Mutating a minibinder against an Alcanivorax PhnB-like protein

The target is a PhnB-like domain-containing protein from Alcanivorax.

Target sequence: MSEVRLNPYLNFPGNCRDAFDFYAGVLQAEISFLITMGESPMANEVPAESHHHICHVCLEGEGIVLMGSDCPPETYEKPQGTIINVQAETTERAEAIFAALSDGGEIRMPMEETFWAKRFGMCIDRFGVPWMLNCDKPMP

Starting binder sequence: NSNRKALVADKLNFLIGIFYDFLKLVAKKYPELADKAEKIQDKLEEAGDIEDVDEMKEELLKIIDEIEELVKDDKDYSDRVKKLKKKAEKVR

The predicted pose of the binder on its target:
């Protein structure tokens, strides 16, 4: 329990705060910890206009841990080949989260029933982060 | 649960690191405070070894008070410590 923990860590080109405010609302989760560049030792290493950028942020909810930071825009790379999976217990919750995440973004697979899930969908959100939603069918 | 306590420890250790590095800045700007800053850095290292997260938080908050006193005559540093103290108080 105490040796290894796993959670996504997301990088952004200066809009990490906007992204995490968005995720907090969509996932009904709380930003539990947030340190800006201006509040960190990096304050003397970055331009004043970068002091509001996020050094580290943690989003927490029931079953949810998501972390992130800003990086210099010239080093930023969009996430590729990695998708964050959200398991929702009801189709209503899955539909609501997917609609919110995909709003202003790109739907890759619309929310529909599949052979493995009551609802499954894939999208890229307005910040360029790829997501999938699963509402699983009951186990036999 | 133990995941929640581990996340609390992570946040406290992140803040410990921030204050440790902050004290390097204090020692550079105020060489006459360097010995005191080093002693507080030792306390920060010891606080990071505390296993009980409630005790770690209590010890960190006491150390932050020492740092605030150390830099009380520097308005900018004092304001920075006050903001970080409020974030430390909210860690749960």
């Amino acid at each position: 329990m105490s040796e290894v923990r796993l959670n996504p860590y997301l990088n952004f080109p200066g809009n990490c705060r906007d992204a995490f405010d968005f995720y907090a609302g969509v996932l009904q989760a709380e930003i539990s910890f947030l340190i800006t560049m201006g509040e960190s030792p990096m304050a003397n290493e970055v331009p004043a206009e970068s002091h509001h950028h996020i050094c580290h942020v943690c989003l927490e909810g029931e079953g949810i841990v998501l972390m992130g930071s800003d990086c210099p825009p010239e080093t930023y790379e969009k996430p590729q080949g990695t998708i964050i999976n959200v398991q929702a217990e009801t189709t209503e919750r899955a539909e609501a989260i997917f609609a919110a995440l995909s709003d202003g973004g790109e739907i890759r697979m619309p929310m529909e029933e599949t052979f493995w899930a009551k609802r499954f969908g894939m999208c890229i959100d307005r910040f360029g982060v790829p997501w999938m939603l699963n509402c699983d069918k009951p186990m036999p | 649960n133990s995941n929640r306590k581990a996340l609390v420890a992570d946040k406290l250790n992140f803040l410990i690191g921030i204050f440790y590095d902050f004290l390097k800045l204090v020692a550079k700007k105020y060489p006459e405070l360097a010995d005191k800053a080093e002693k507080i850095q030792d306390k920060l290292e010891e606080a990071g070894d505390i296993e009980d997260v409630d005790e770690m938080k209590e010890e960190l908050l006491k150390i932050i008070d020492e740092i605030e006193e150390l830099v009380k005559d520097d308005k900018d540093y004092s304001d920075r410590v006050k903001k970080l103290k409020k974030k430390a108080e909210k860690v749960r």

All structures and changes in binding described here are computed predictions, and none has been checked by measurement.

Within the binder, the F14N mutation sharply decreases predicted affinity for the target. In the starting design, F14 sits on helix 1 and rests against target F33, I35 and H56. With asparagine there, the binder cannot be placed reliably on the target. A small polar amide is probably a poor substitute for an aromatic ring on this largely hydrophobic patch. The starting design remains the incumbent, the best design so far, on which each variant is built and against which it is judged.

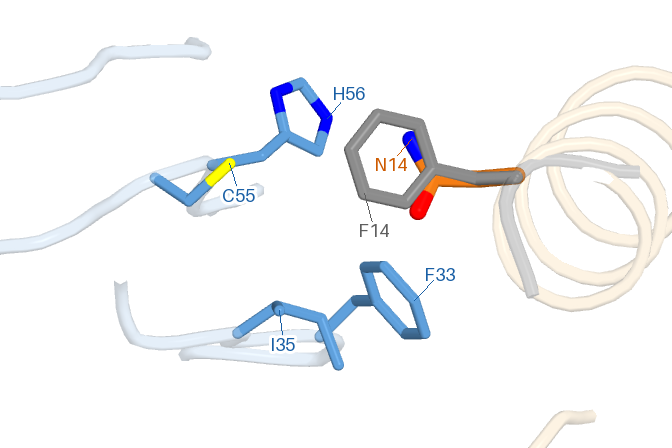
Binder mutation F14N beside target F33, I35, C55 and H56, with the old side chain in gray, the new one in orange and target residues in blue. The close-ups each come from a single predicted structure, whose polar contacts are dashed; the text counts only contacts that most of the models share.

Under the K87F variant, interaction with the target is expected to be strongly disfavoured. Binder K87, on helix 4, hydrogen bonds to the backbone of target L34 and lies along target E39, forming a salt bridge with it. The variant has no convincing bound arrangement, plausibly because phenylalanine offers neither the charge nor the hydrogen bond donor.

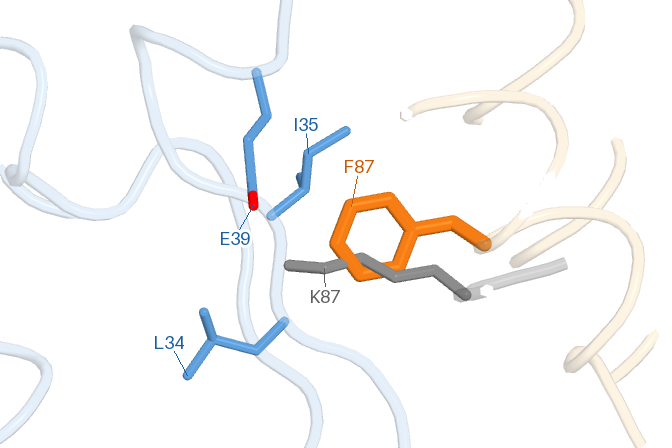
Binder mutation K87F beside target L34, I35 and E39.

The L7M variant's predicted affinity decreases. Leucine at this helix 1 position touches target E60 and V65, and methionine keeps both while also reaching target M67. The contacts do not explain the loss, though the cost of ordering a more flexible side chain may contribute.

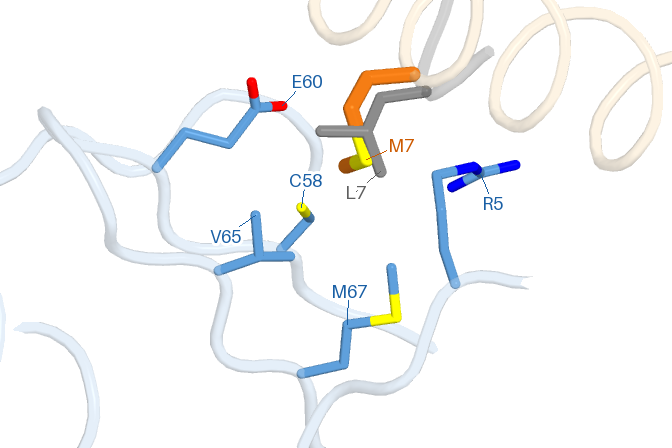
Binder mutation L7M beside target R5, C58, E60, V65 and M67.

Following D10N, modelled binding is reduced. D10 on binder helix 1 forms a salt bridge with target R5, whereas asparagine makes no lasting contact. Because the two side chains are almost the same size, the missing negative charge is the likely cause.

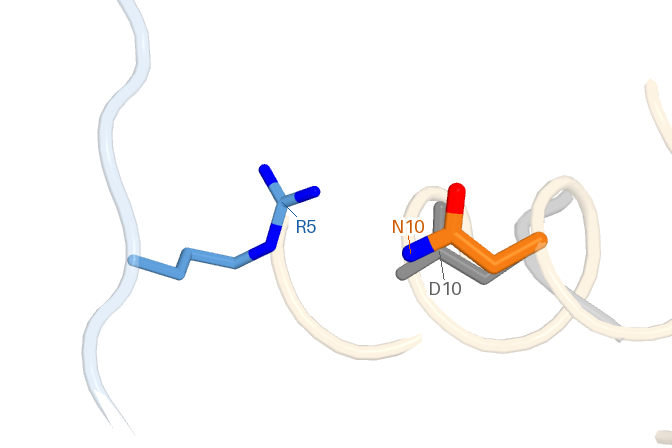
Binder mutation D10N beside target R5.

The F22I mutation on helix 1 increases the binder's predicted affinity, and this variant becomes the incumbent. Phenylalanine has no persistent contact with the target, and isoleucine only grazes target E39 and P41. The clearer gains are on helix 4: binder R80 now hydrogen bonds to target N44 and the backbone of target S40, and binder K83 settles against target E39. The effect therefore looks indirect, with the smaller side chain perhaps letting helix 4 sit better against the target.

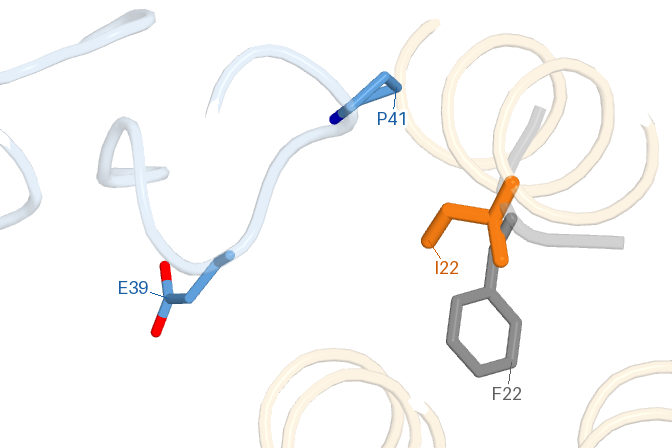
Binder mutation F22I beside target E39 and P41.

With I18V and I22F together, interaction is predicted to be strongly disfavoured. On helix 1, binder I18 contacts target I35 and P41, while the shorter valine keeps only P41. The restored phenylalanine just brushes P41, and binder R80 loses its hydrogen bond to target N44. Undoing the previous gain probably contributes, but this pair does not tell us what valine would do alone in the incumbent.

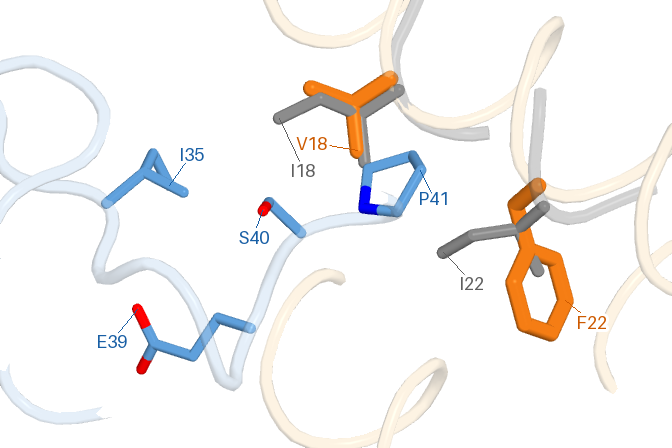
Binder mutations I18V and I22F beside target I35, E39, S40 and P41.

The I22M and L25H variant's computed affinity is roughly maintained, so the incumbent stays. On helix 1, methionine gives up isoleucine's faint contacts, and position 25 trades packing against target P41 for a hydrogen bond to target N44. Binder R92 gains a salt bridge with target E30, but binder I18 leaves P41 and binder R80 loses its hydrogen bonds to target S40 and N44. These gains and losses may simply cancel.

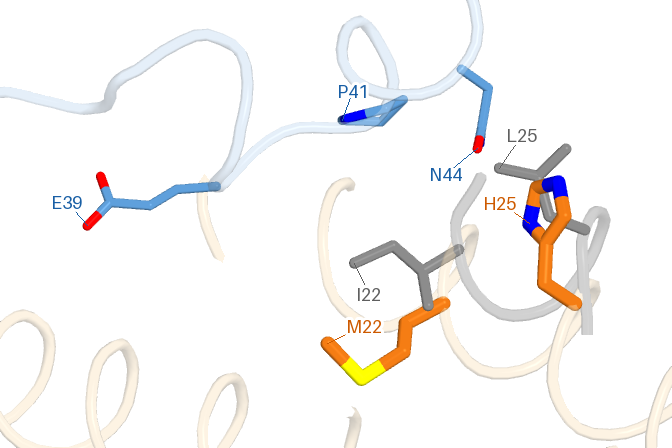
Binder mutations I22M and L25H beside target E39, P41 and N44.

Following E58K, predicted binding is essentially unaltered, and the mutation is not kept. Position 58 lies on binder helix 3, where neither glutamate nor lysine engages the target steadily, which probably explains why a charge reversal is tolerated. The salt bridge between binder R92 and target E30 appears here too, again without a net benefit.

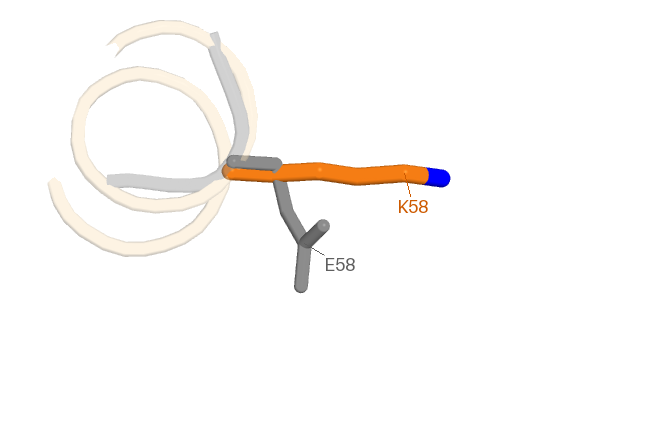
Binder mutation E58K, with no target residue near enough to be drawn.

Within the binder, D10E decreases predicted affinity. Glutamate still forms the salt bridge with target R5, so the contacts alone do not account for the result. Taken with D10N, it suggests that both charge and length matter here, with the extra methylene perhaps making the pairing more strained or more mobile.

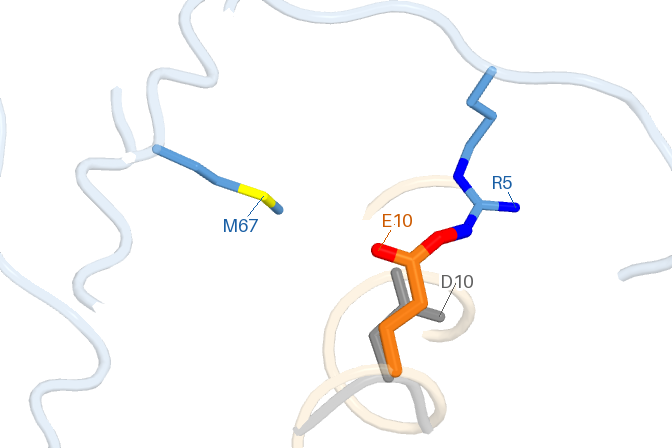
Binder mutation D10E beside target R5 and M67.

Under the K11Y variant, modelled interaction is heavily disfavoured. K11 on binder helix 1 hydrogen bonds to target S32, lies against F33 and forms a salt bridge with E60. Tyrosine hydrogen bonds to target S32 and E60 and touches target S32, F33 and C58, while binder K83 loses contact with target E39. The ring looks well connected, but its neutral hydroxyl apparently cannot replace a positive charge beside E60.

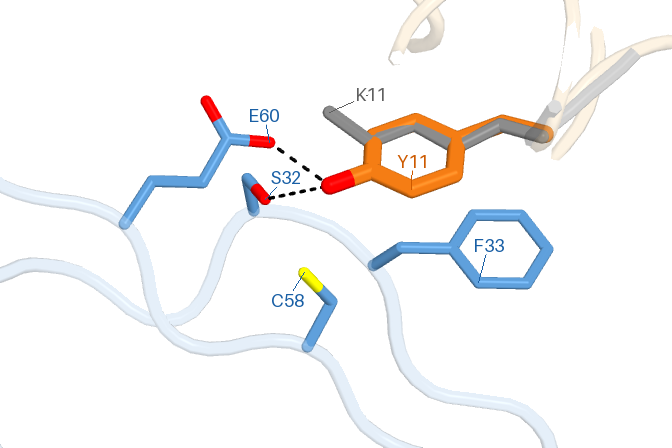
Binder mutation K11Y beside target S32, F33, C58 and E60.

The L84Y variant's predicted affinity falls steeply. In the incumbent, L84 on helix 4 sits against target E39. Tyrosine leaves no trustworthy model of the complex, so there are no new contacts to inspect. A reasonable guess is that the longer, rigid ring does not fit the space leucine occupies.

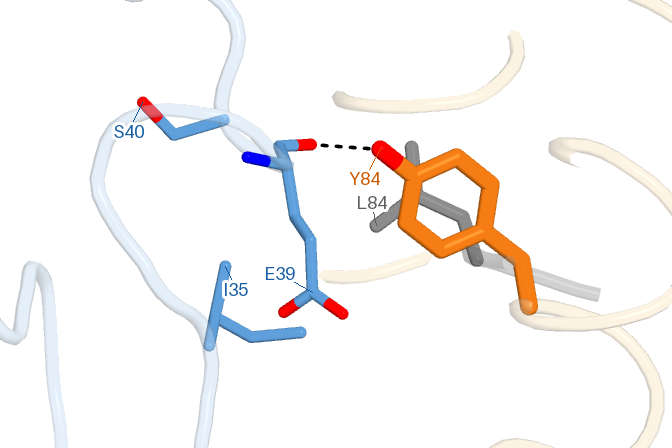
Binder mutation L84Y beside target I35, E39 and S40.

Following D10Q and Y77Q, computed binding is reduced. On helix 1, Q10 gives up the salt bridge with target R5 and only skims target M67. On helix 4, Q77 loses tyrosine's light touch on target N44. Binder R80 also loses its bond to N44, binder L84 leaves target E39, and binder K87 shifts its packing from target I35 to E39. The lost charge echoes D10N, but either mutation could contribute.

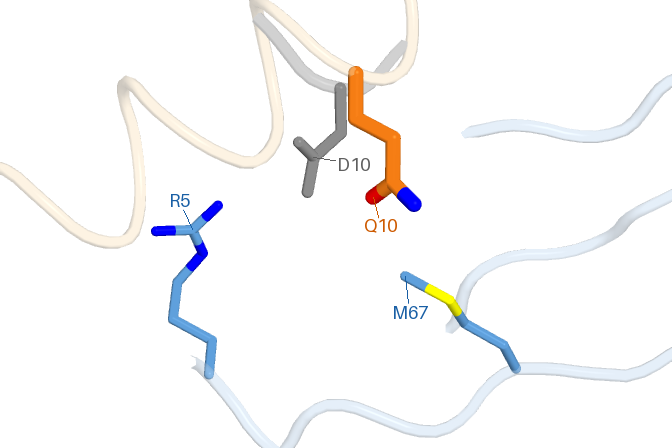
Binder mutation D10Q beside target R5 and M67.

Together, R80P and L84Y on helix 4 greatly decrease the binder's predicted affinity. R80 normally lies against target E39 and A43 and hydrogen bonds to the S40 backbone and N44, with binder L84 also meeting E39. The variant finds no dependable placement. Proline cannot make those bonds and tends to disrupt helices, but L84Y is already very damaging alone, so proline's share is unknown.

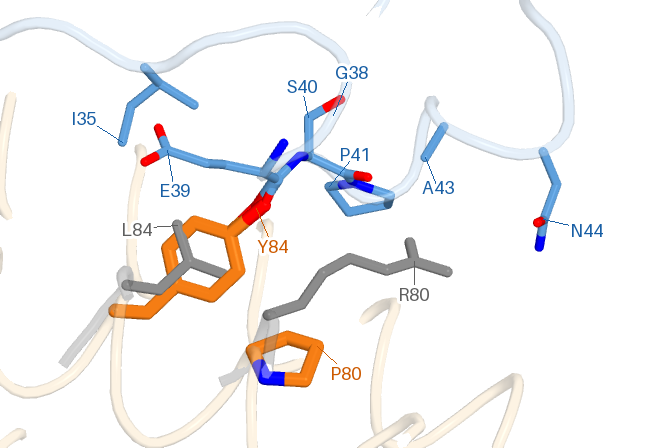
Binder mutations R80P and L84Y beside target I35, G38, E39, S40, P41, A43 and N44.

Under the R80E variant, interaction is expected to be disfavoured. Arginine's packing and hydrogen bonds give way to glancing contacts with target G38, E39 and S40. Binder L84 loses its packing against E39, while binder K87 gains some. Glutamate cannot donate the hydrogen bonds that arginine does, and its charge is probably unwelcome next to target E39.

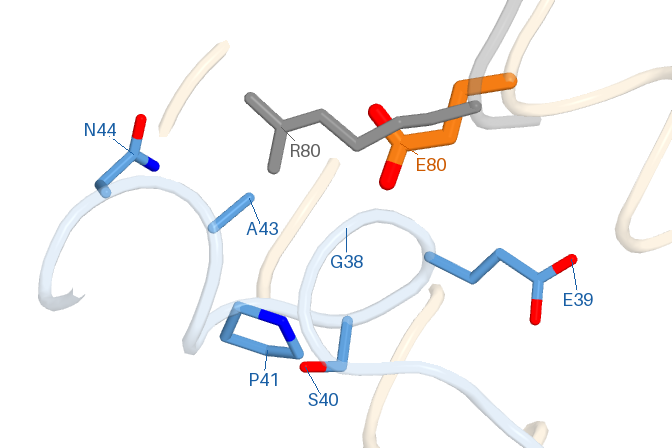
Binder mutation R80E beside target G38, E39, S40, P41, A43 and N44.

The D21L and V91W variant's modelled affinity drops sharply. In the incumbent, D21 on helix 1 touches target P41, and V91 in the terminal loop touches target F33. No credible bound structure emerges with both replaced. Tryptophan may be too bulky, or leucine may upset a position suited to a polar residue, but the two effects cannot be separated.

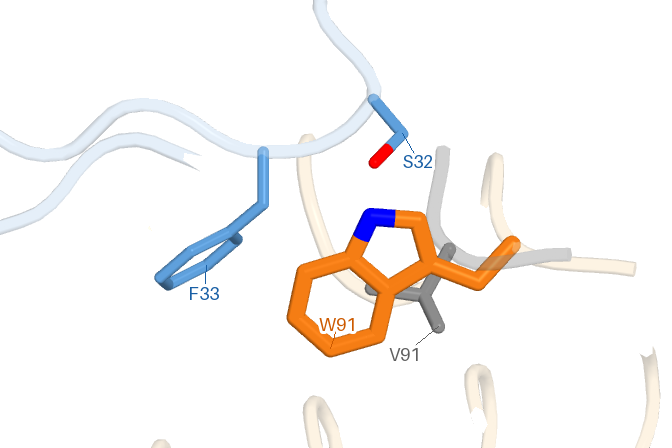
Binder mutation V91W beside target S32 and F33.

Following L15K, predicted binding is greatly reduced. L15 on binder helix 1 leans on target F33, and the lysine variant cannot be positioned with any certainty. The likely problem is that a charged group replaces part of the hydrophobic cover over that ring and would be costly to bury.

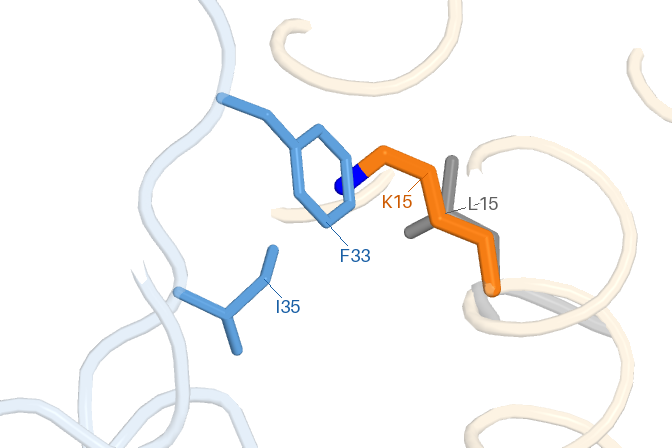
Binder mutation L15K, laid onto the earlier design's pose, beside target F33 and I35.

Within the binder, I18V and K83S together increase predicted affinity, making this variant the incumbent. On helix 1, V18 keeps target P41 but lets go of target I35, and binder I22 now rests properly against P41. On helix 4, S83 replaces lysine's packing against target E39 with a hydrogen bond to it. That bond and the closer fit around P41 may both help, although neither mutation is tested alone. I18V also appears in the much poorer variant with I22F, so a mutation from a losing pair can still belong in a winning one.

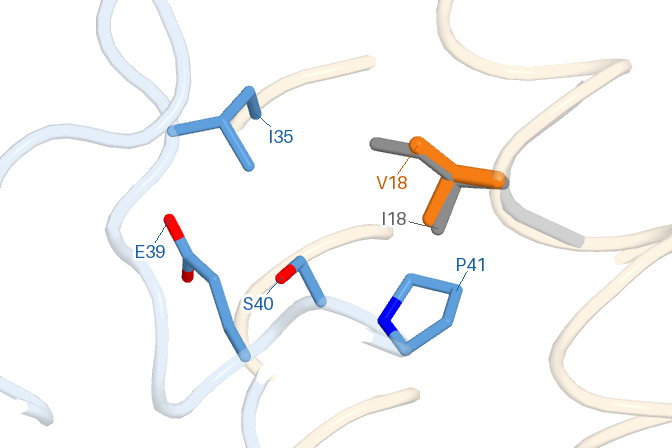
Binder mutation I18V beside target I35, E39, S40 and P41.

The best design overall carries I18V, F22I and K83S. It is predicted to bind far better than the starting design, and its interface is modelled with confidence.

Final binder sequence: NSNRKALVADKLNFLIGVFYDILKLVAKKYPELADKAEKIQDKLEEAGDIEDVDEMKEELLKIIDEIEELVKDDKDYSDRVKSLKKKAEKVR

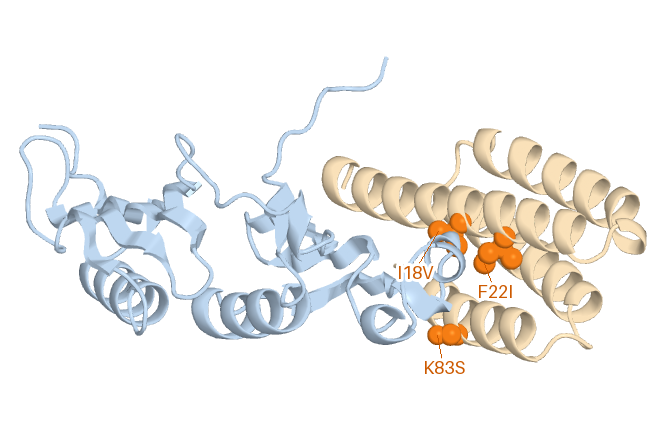
The whole final complex, with the target in pale blue, the binder in pale orange and side chains that differ from the start as orange spheres.

Against this target, the predictions favour a hydrophobic centre bordered by well-matched charges. On binder helix 1, that means an aromatic F14 over target F33, I35 and H56, and a nonpolar L15 against F33, which binder V91 also touches. Around them, the binder does best with a short, acidic D10 facing target R5, a positive K11 facing target E60, and leucine rather than methionine at position 7.

Along the target stretch from E39 to N44, the predictions favour compact aliphatic side chains around P41, supplied by binder V18, I22 and L25. Binder helix 4 adds R80 for hydrogen bonds to target S40 and N44, a leucine at 84 against target I35 and E39, and K87 for target E39 and the L34 backbone. In the final model, binder S83 also hydrogen bonds to E39 and binder Y77 to N44, though their individual value is untested.

The changes to avoid, by these predictions, are polar or charged residues at binder positions 14 and 15, aromatic rings at 11, 22, 84 and 87, an acid at 80, and a neutral or longer side chain at 10. Extra contacts alone are a poor guide, since L7M and K11Y both reach additional target residues and both lower predicted affinity.